Client: The serine of the Asp-Ser-Leu motif stands out in this site, as carrier domains typically bear their phosphopantetheine arm there. My target is a carrier domain-containing protein from Bacillaceae: MTFDQFRQLIADISHAPIEAIQEHSSFRDDIGIDSLQMVNLLVAVAEKTGVSLGNLTDSDDYVSPGNLYYALFGGN

The starting antibody Fv is: VH: QVQLVESGGNVVQPGRSLRLSCTASGFTFGFNLFHWVRQAPDKGLEWVAIIRNNGFLIFYADSVKGRFTISRDNSKDTLYLQMNSLRAEDTAVYYCAKSDPYRGLGPSMDVWGQGTTVTVSS VL: DIQMTQSPSTLSASVGDRVTITCRASQSVDDYFAWYQQKPGKAPKLLIYKASSLLSGVPSRFSGSGSGTEFTLTISGLQPDDFATYYCQQLYSSATFGQGTKVEIK

The predicted pose of the binder on its target:
């Protein structure tokens, strides 16, 4: 999954405009994702890619799309 | 066998506090989502709060925000609901429930406890 | 919060009937949607997840359909065991439930 595909998935889940979804955007303050929407995003990513969610052990992973993308795919 | 057991329900006066517990048995209290859901007498279900098993992703219904705190103790496989400033409208059976988002069910609540009863009356 | 409006509030039906329960959301919840059954004095039981997926062990006479703002639960060939209250729930944001539909055996 590319970062642009990931951004589109965040837009689909959050109903936020794609322009608000940038590498350093805050999930909470810029995009407006709540905890249940975050769960739904993580489930959708795992269903599409088979990536493990077990590595999401740091609160910083949930701050921005860049952080989350790296935590999910960056250790390959 | 997977089971959730609530405890701590009681009769209390308005303005008082109460702490509910939910103990998991038959599985580890590992990587799951936990919810509190309540049901007032002769009424429908009302979602109250969610927590991810690692303590992140906490969220509350507006009706309890600022008064209730969800938390957990991994060493005891136990979920808590601290209820402060209780009101008559908090009178309900309180259920804990579990979701397993990795098994394709998403946040749907597939395991429920039997409930514990909270009565707030003067 | 997203309001979930269930209809009807109560319905009476006979064994063998086809029963349909409707739930409407105040905004799109996509397919983040579930149906539950609750019998008197018991905890709720999950029937349908992701709007239309039947949980393993639930009888095939139960089916769910819909997406976005309008959802239905259908019971084809109502059985005595199906006397219960049914709740819809959106799982998009804040996890709100509908008010419930009580199914009474006529």
């Amino acid at each position: 999954m590319t970062f642009d595909q990931f951004r589109q998935l965040i837009a689909d889940i959050s109903h936020a405009p794609i322009e608000a979804i940038q590498e350093h955007s805050s999930f909470r303050d810029d995009i407006g994702i709540d905890s249940l929407q975050m769960v739904n995003l993580l489930v959708a990513v795992a269903e599409k890619t088979g990536v493990s969610l077990g590595n999401l052990t740091d609160s910083d992973d949930y701050v921005s799309p860049g952080n989350l993308y790296y935590a999910l795919f960056g250790g390959n | 066998q997977v089971q959730l057991v609530e405890s701590g329900g009681n009769v209390v006066q308005p303005g008082r506090s109460l702490r509910l517990s939910c103990t998991a048995s038959g599985f580890t209290f590992g990587f799951n989502l936990f919810h509190w859901v309540r049901q007032a007498p002769d009424k429908g279900l009302e979602w109250v709060a969610i927590i991810r098993n690692n303590g992140f992703l906490i969220f509350y219904a507006d009706s309890v925000k600022g008064r209730f705190t969800i938390s957990r103790d991994n060493s005891k496989d136990t979920l808590y609901l601290q209820m402060n400033s209780l009101r008559a409208e908090d009178t309900a059976v309180y259920y804990c429930a579990k979701s397993d988002p990795y098994r394709g069910l998403g946040p749907s609540m597939d395991v429920w406890g039997q409930g514990t009863t909270v009565t707030v009356s003067s | 919060d997203i309001q979930m409006t269930q209809s009807p509030s109560t319905l009476s039906a006979s064994v063998g009937d086809r029963v349909t329960i409707t739930c409407r959301a105040s905004q799109s919840v996509d397919d983040y949607f579930a149906w539950y059954q609750q019998k008197p004095g018991k905890a709720p039981k999950l029937l349908i997840y992701k709007a239309s997926s039947l949980l393993s062990g639930v009888p095939s006479r139960f089916s769910g359909s819909g997406s976005g703002t309008e959802f239905t639960l259908t019971i084809s060939g109502l059985q005595p065991d199906d006397f219960a209250t049914y709740y819809c729930q959106q799982l998009y944001s804040s996890a709100t439930f509908g008010q419930g539909t009580k199914v009474e055996i006529k």

Consultant: Every structure and outcome here is a computed prediction, untested by experiment. H: and L: mark the binder's heavy and light chains, target residues have no prefix, and numbering runs sequentially along each chain.

Client: In CDR-H3, H:Pro107 rests against Leu36. What does H:P107S do?

Consultant: It brings a large predicted loss. No reliable pose emerges, but a small polar serine is probably a poor partner for leucine.

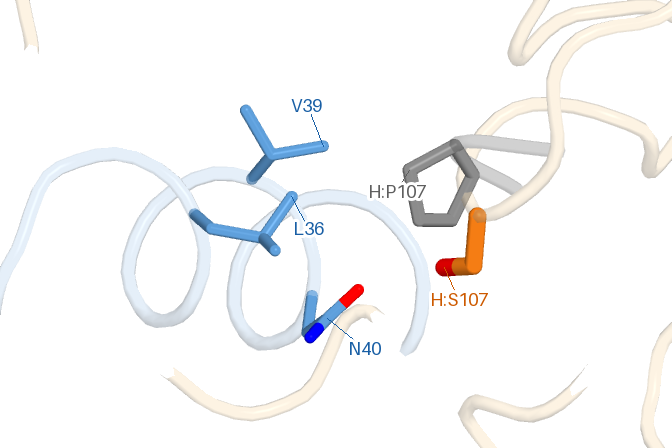
H:P107S laid onto the parent's pose near Leu36, Val39 and Asn40, with the old side chain gray, the new one orange and target residues blue. Each close-up shows one of several predicted models, with close polar atoms joined by dashes; the text goes by what most predictions agree on, which may be fewer bonds.

Client: What about L:S28L with L:Y32D in CDR-L1? The serine grazes His15, and the tyrosine lies against Asn40.

Consultant: Predicted affinity falls, and the binder's placement is uncertain. Trading an aromatic ring for a short charged group may be costly, though the two changes cannot be separated.

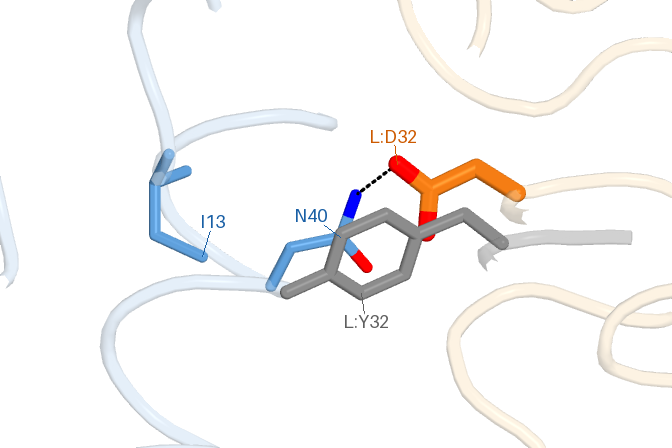
L:Y32D beside Ile13 and Asn40.

Client: Suppose L:S28R, at that same spot by His15, joins H:F56A in CDR-H2, where phenylalanine covers Thr57 and Ser59.

Consultant: That scores about level with the parent, which stays. The arginine contacts and hydrogen-bonds to His15, while the alanine only brushes the target's Leu56 and Tyr62. A gain and a loss may cancel, or neither may matter much.

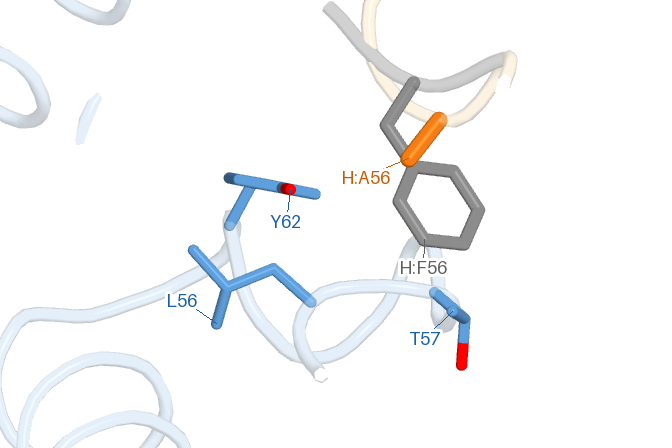
H:F56A near target Leu56, Thr57 and Tyr62, with the old binder laid onto the new pose.

Client: L:Asp30 in CDR-L1 hydrogen-bonds to His15. How does L:D30F fare?

Consultant: It is computed to be unfavorable. Phenylalanine lies against His15 but cannot keep the bond, suggesting that this histidine prefers a polar partner here.

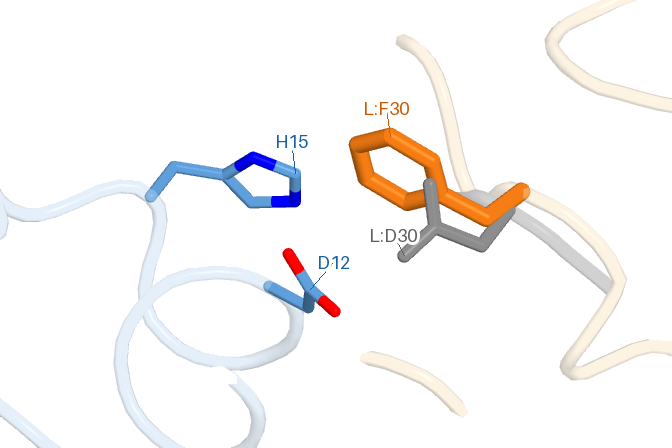
L:D30F beside Asp12 and His15.

Client: In CDR-H2, H:Arg52 hydrogen-bonds to Tyr62 and the target's Leu56 backbone, while H:Phe56 covers Thr57 and Ser59. What happens with H:R52F and H:F56H?

Consultant: Predicted affinity rises, and this becomes the parent. H:Phe52 settles against Val39, Leu42 and Leu53, although H:Phe31 loses Leu53. H:His56 touches Thr57 and Tyr62 and bonds to the Thr57 backbone. Covering a hydrophobic patch plausibly outweighs the arginine's bonds, but the credit belongs to the pair.

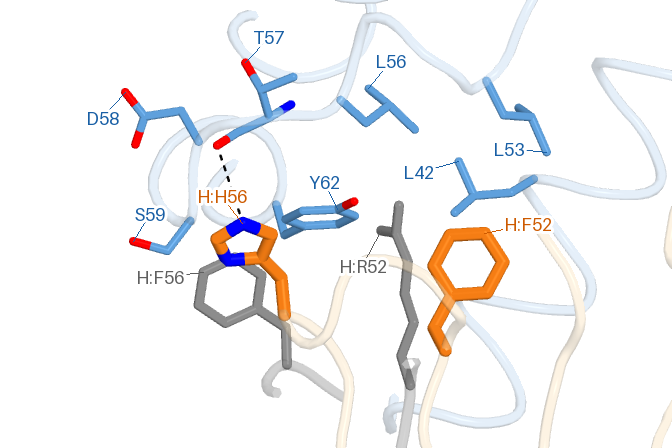
H:R52F and H:F56H among Leu42, Leu53, Thr57 and Tyr62.

Client: Consider H:F59R in CDR-H2 with H:Y102H and H:P107R in CDR-H3. The phenylalanine meets Asp34 and the motif's Ser35, the tyrosine Leu53, and the proline Leu36.

Consultant: The design scores far below the parent. H:Arg59 forms a salt bridge with Asp34, and H:Arg107 reaches Leu36 and Val39 and bonds to Asn40, but H:His102 only skims the target. Placing charge against nonpolar residues and losing the tyrosine's packing may cost more than the new bonds return.

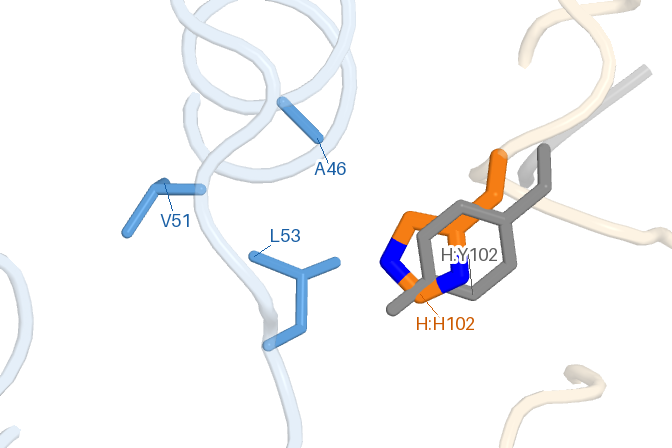
H:Y102H near Ala46, Val51 and Leu53.

Client: And H:F59Y, at that position over Asp34 and Ser35, with L:S94E in CDR-L3? That serine lightly touches Asp34 and Leu36.

Consultant: Predicted affinity is essentially unchanged, so neither is kept. The tyrosine retains Ser35 and the glutamate just grazes Leu36, so apparently neither adds anything useful.

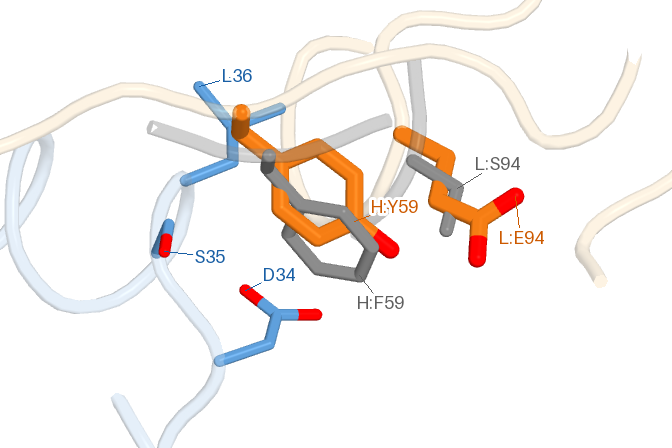
H:F59Y and L:S94E around Asp34, Ser35 and Leu36.

Client: L:Tyr32 lies against Asn40, and L:Ala95 in CDR-L3 hardly reaches Leu36. What of L:Y32I with L:A95V?

Consultant: The result is a computed tie, and the parent stands. Isoleucine still meets Asn40, and valine makes fuller contact with Leu36. Nearby, L:Tyr92 gains a backbone bond to Asn40 but loses packing against Gln37. Position L:32 may need bulk more than a ring.

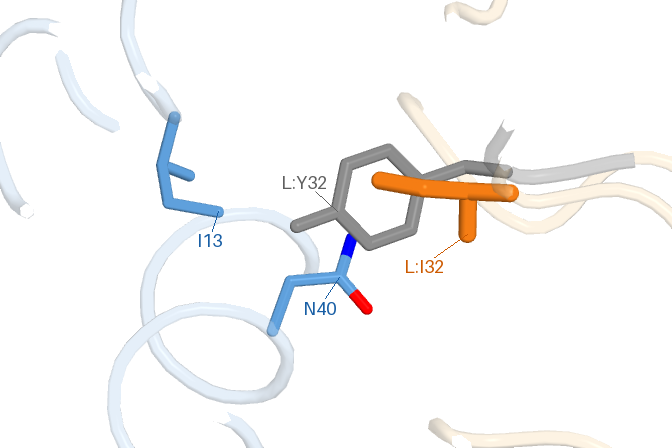
L:Y32I beside Ile13 and Asn40.

Client: What if the proline against Leu36 changes alone, as H:P107I?

Consultant: That is a predicted gain, and it is carried forward. Isoleucine keeps Leu36 and adds Val43, though H:Leu33 loses Val39. A larger nonpolar side chain seems to suit this helix face, which fits the losses with serine and with the design containing arginine here.

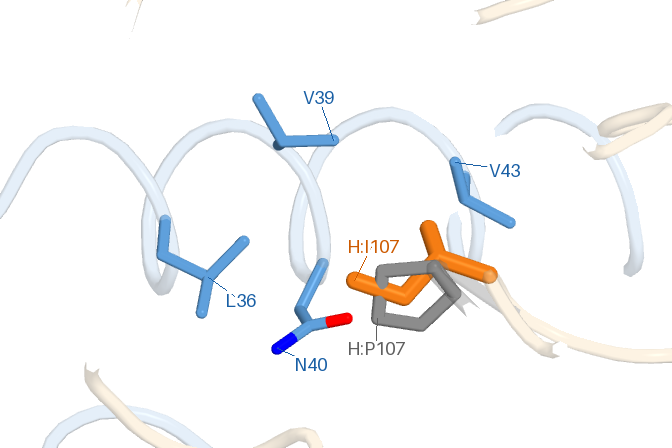
H:P107I with Leu36, Val39, Asn40 and Val43.

Client: How about H:H56L, H:L105K and L:S53N? The histidine touches Thr57 and bonds to its backbone, the CDR-H3 leucine brushes Glu47, and the CDR-L2 serine has no consistent contact.

Consultant: Predicted affinity holds steady, and the parent remains. H:Leu56 lies against Thr57 and Tyr62, perhaps offsetting the lost bond. H:Lys105 makes a backbone hydrogen bond with Glu47, which needs no lysine, and L:Asn53 finds no lasting partner.

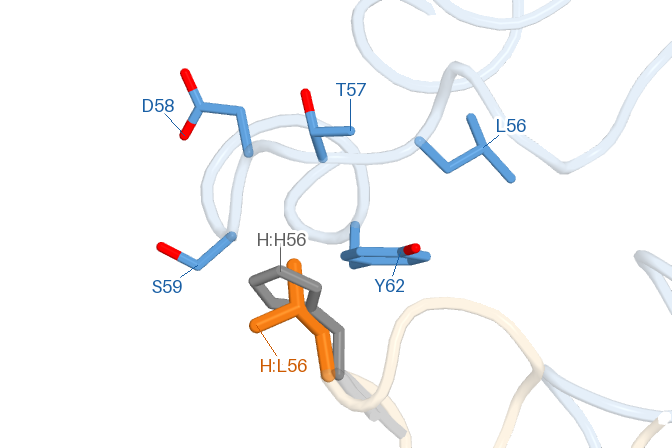
H:H56L near Thr57, Asp58 and Tyr62.

Client: Take H:H56A at that Thr57 contact, plus H:Y102R and L:S93V. H:Tyr102 now touches Ala46 and bonds to the Val51 and Leu53 backbones, while L:Ser93 in CDR-L3 bonds to Asp34.

Consultant: It scores about the same and is not adopted. Alanine contacts Thr57 and Tyr62, and valine meets Gln37 and bonds backbone to backbone with Leu36. L:Tyr92 adds a backbone bond to Asn40. The arginine has no stable contact, so these gains may mask the tyrosine's absence.

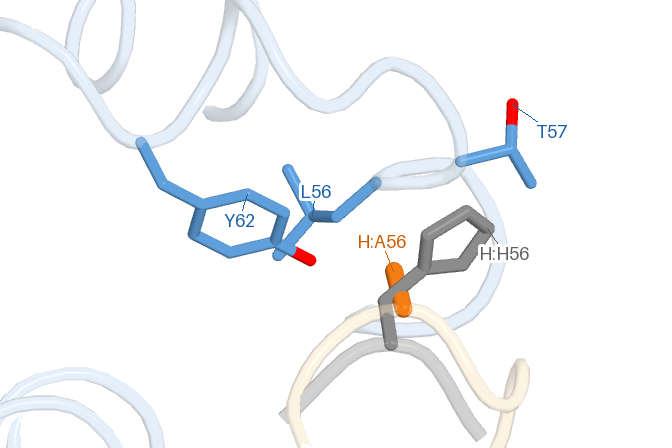
H:H56A near target Leu56, Thr57 and Tyr62.

Client: H:Leu57 in CDR-H2 contacts Met38, Val39 and Tyr62. L:Tyr92 lies against His15 and Gln37, bonding to both and to the Ile13 backbone. What do H:L57V and L:Y92R give?

Consultant: Predicted affinity decreases. Arginine keeps Ile13 and His15 but lets go of Gln37, the shorter valine misses Met38, and H:His56 loses its packing against Thr57. Either change could be responsible.

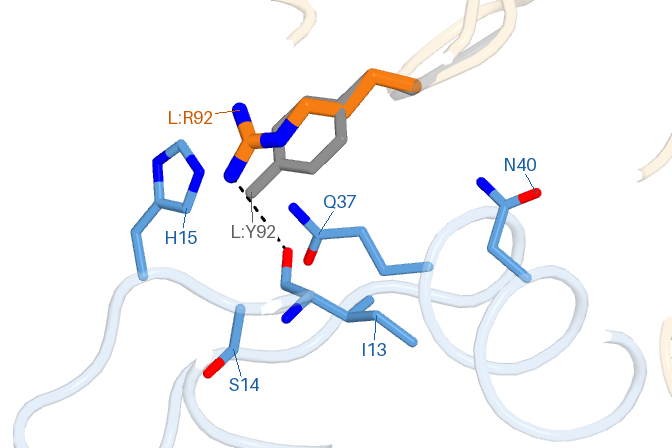
L:Y92R among Ile13, His15 and Gln37.

Client: And H:H56L, again at Thr57, with H:I58T, where isoleucine only skims Ser35?

Consultant: There is no clear predicted difference, so the parent stays. Leucine again meets Thr57 and Tyr62, and threonine stays at the fringe of Ser35, probably too peripheral to matter.

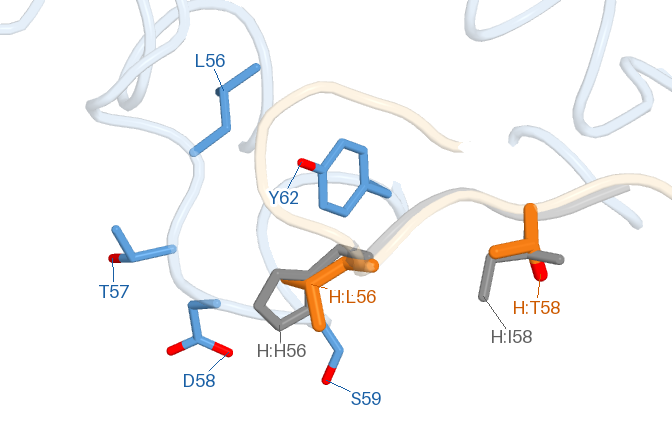
H:H56L and H:I58T, with Thr57, Ser59 and Tyr62.

Client: What about L:Y92P with L:S94T? The tyrosine holds Ile13, His15 and Gln37, and the serine grazes Leu36.

Consultant: Predicted affinity falls sharply. Proline touches only Leu36, and threonine has no regular partner. The contacts of H:Ile107 with Leu36, L:Asp30 with His15 and L:Tyr32 with Asn40 vanish too. Proline cannot make the tyrosine's bonds and may also distort the loop.

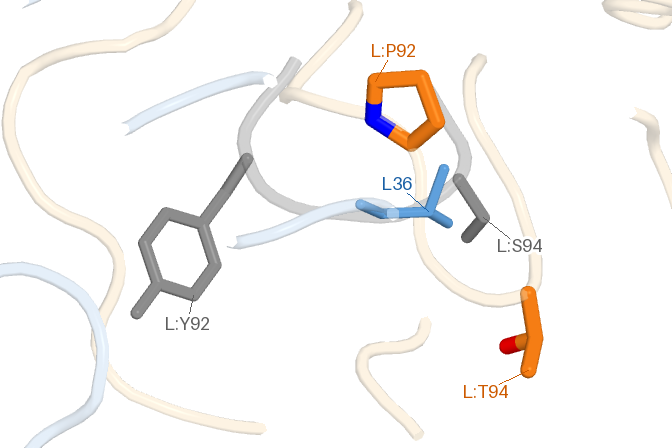
L:Y92P and L:S94T near Leu36, with the old binder laid onto the new pose.

Client: Suppose H:H56L comes with H:F59P and L:S93T. The histidine engages Thr57, the phenylalanine covers Ser35 and Leu36, and the serine bonds to Asp34.

Consultant: This is computed to be favorable and becomes the parent. H:Leu56 spans Thr57, Asp58 and Tyr62, H:Pro59 adds Val39 to Ser35 and Leu36, and L:Thr93 trades the Asp34 bond for contact with Gln37. H:Phe52 shifts from Val39 to the target's Leu56. Since earlier designs with H:H56L are neutral, a closer fit from the other two changes may contribute, though none is isolated.

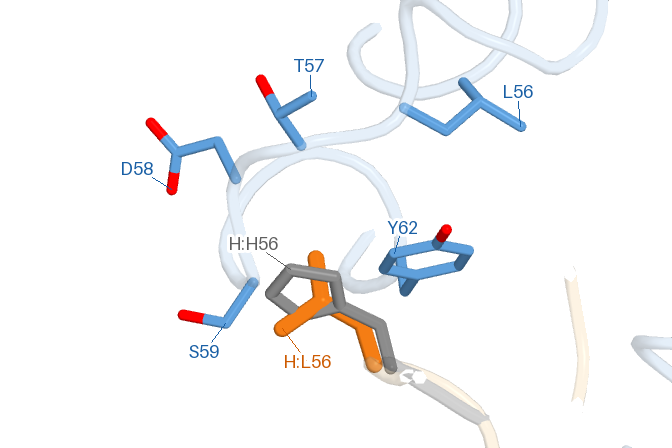
H:H56L near Thr57, Asp58 and Tyr62.

Client: How do H:N54H, H:Y102L and L:L91Q fare? The CDR-H2 asparagine brushes target Leu53, Leu56 and Thr57. The tyrosine covers Ala46 and Gly50 and bonds to the Val51 and Leu53 backbones. The CDR-L3 leucine's backbone bonds to Asn40.

Consultant: They produce a large predicted loss. Histidine meets Thr57 and bonds to the Gly54 backbone, and glutamine keeps the Asn40 bond. But H:Leu102 scarcely reaches Ala46, while H:Pro101 loses Leu53 and H:Leu105 loses Glu47. A loosened CDR-H3 is a plausible cause, though an earlier design tolerates losing the tyrosine.

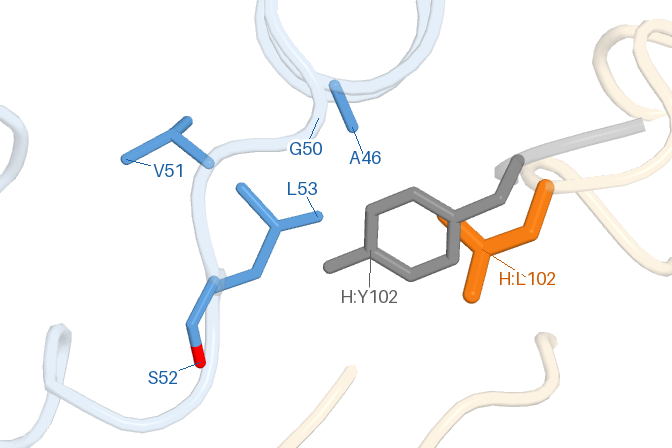
H:Y102L near Ala46, Gly50, Val51 and Leu53.

Client: What about L:Y92F with L:T93I? The tyrosine bonds to Ile13, His15 and Gln37, and the threonine rests against Gln37.

Consultant: The pair scores below the parent. Isoleucine keeps Gln37, while phenylalanine lies against Ile13 and His15 without hydrogen bonds. The missing hydroxyl is the likelier cause.

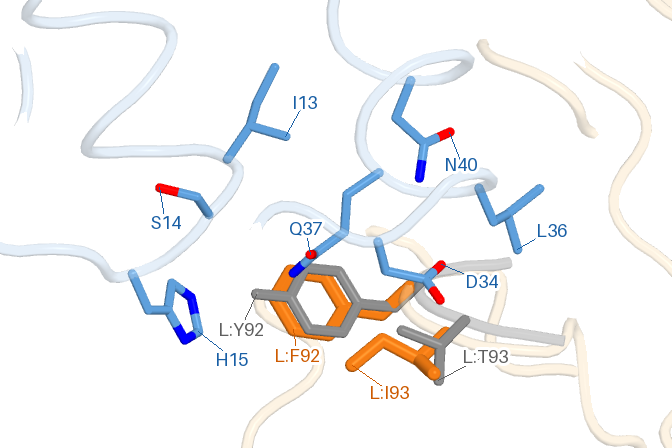
L:Y92F and L:T93I among Ile13, His15, Asp34 and Gln37.

Client: Which design is best overall?

Consultant: The one carrying H:R52F, H:F56L, H:F59P, H:P107I and L:S93T. It scores far above the start, with a confidently predicted interface: VH: QVQLVESGGNVVQPGRSLRLSCTASGFTFGFNLFHWVRQAPDKGLEWVAIIFNNGLLIPYADSVKGRFTISRDNSKDTLYLQMNSLRAEDTAVYYCAKSDPYRGLGISMDVWGQGTTVTVSS VL: DIQMTQSPSTLSASVGDRVTITCRASQSVDDYFAWYQQKPGKAPKLLIYKASSLLSGVPSRFSGSGSGTEFTLTISGLQPDDFATYYCQQLYTSATFGQGTKVEIK

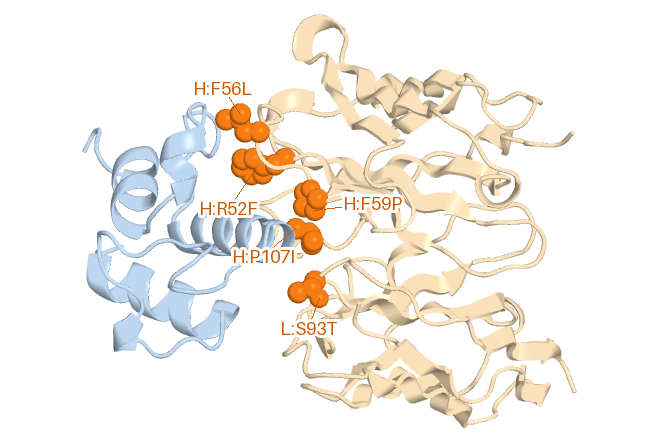
The final complex, with the target pale blue, the binder pale orange and side chains that differ from the start as orange spheres.

Client: So what does this target want from a binder?

Consultant: The predictions favor nonpolar cover for Leu36, Val39, Leu42, Val43 and Leu53. Isoleucine at H:107 is the clearest case, while phenylalanine at H:52, leucine at H:57 and proline at H:59 have support only from combined changes. Around that patch, they favor hydrogen bonding: tyrosine at L:92 for Ile13, His15 and Gln37, aspartate at L:30 for His15 and, less certainly, tyrosine at H:102 for the Val51 and Leu53 backbones. Position H:56 accepts varied side chains.

They argue against polar or charged residues at H:107, against stripping the hydrogen-bonding groups from L:30 or L:92, and possibly against aspartate at L:32. A new salt bridge or hydrogen bond does not assure a predicted gain when packing suffers elsewhere.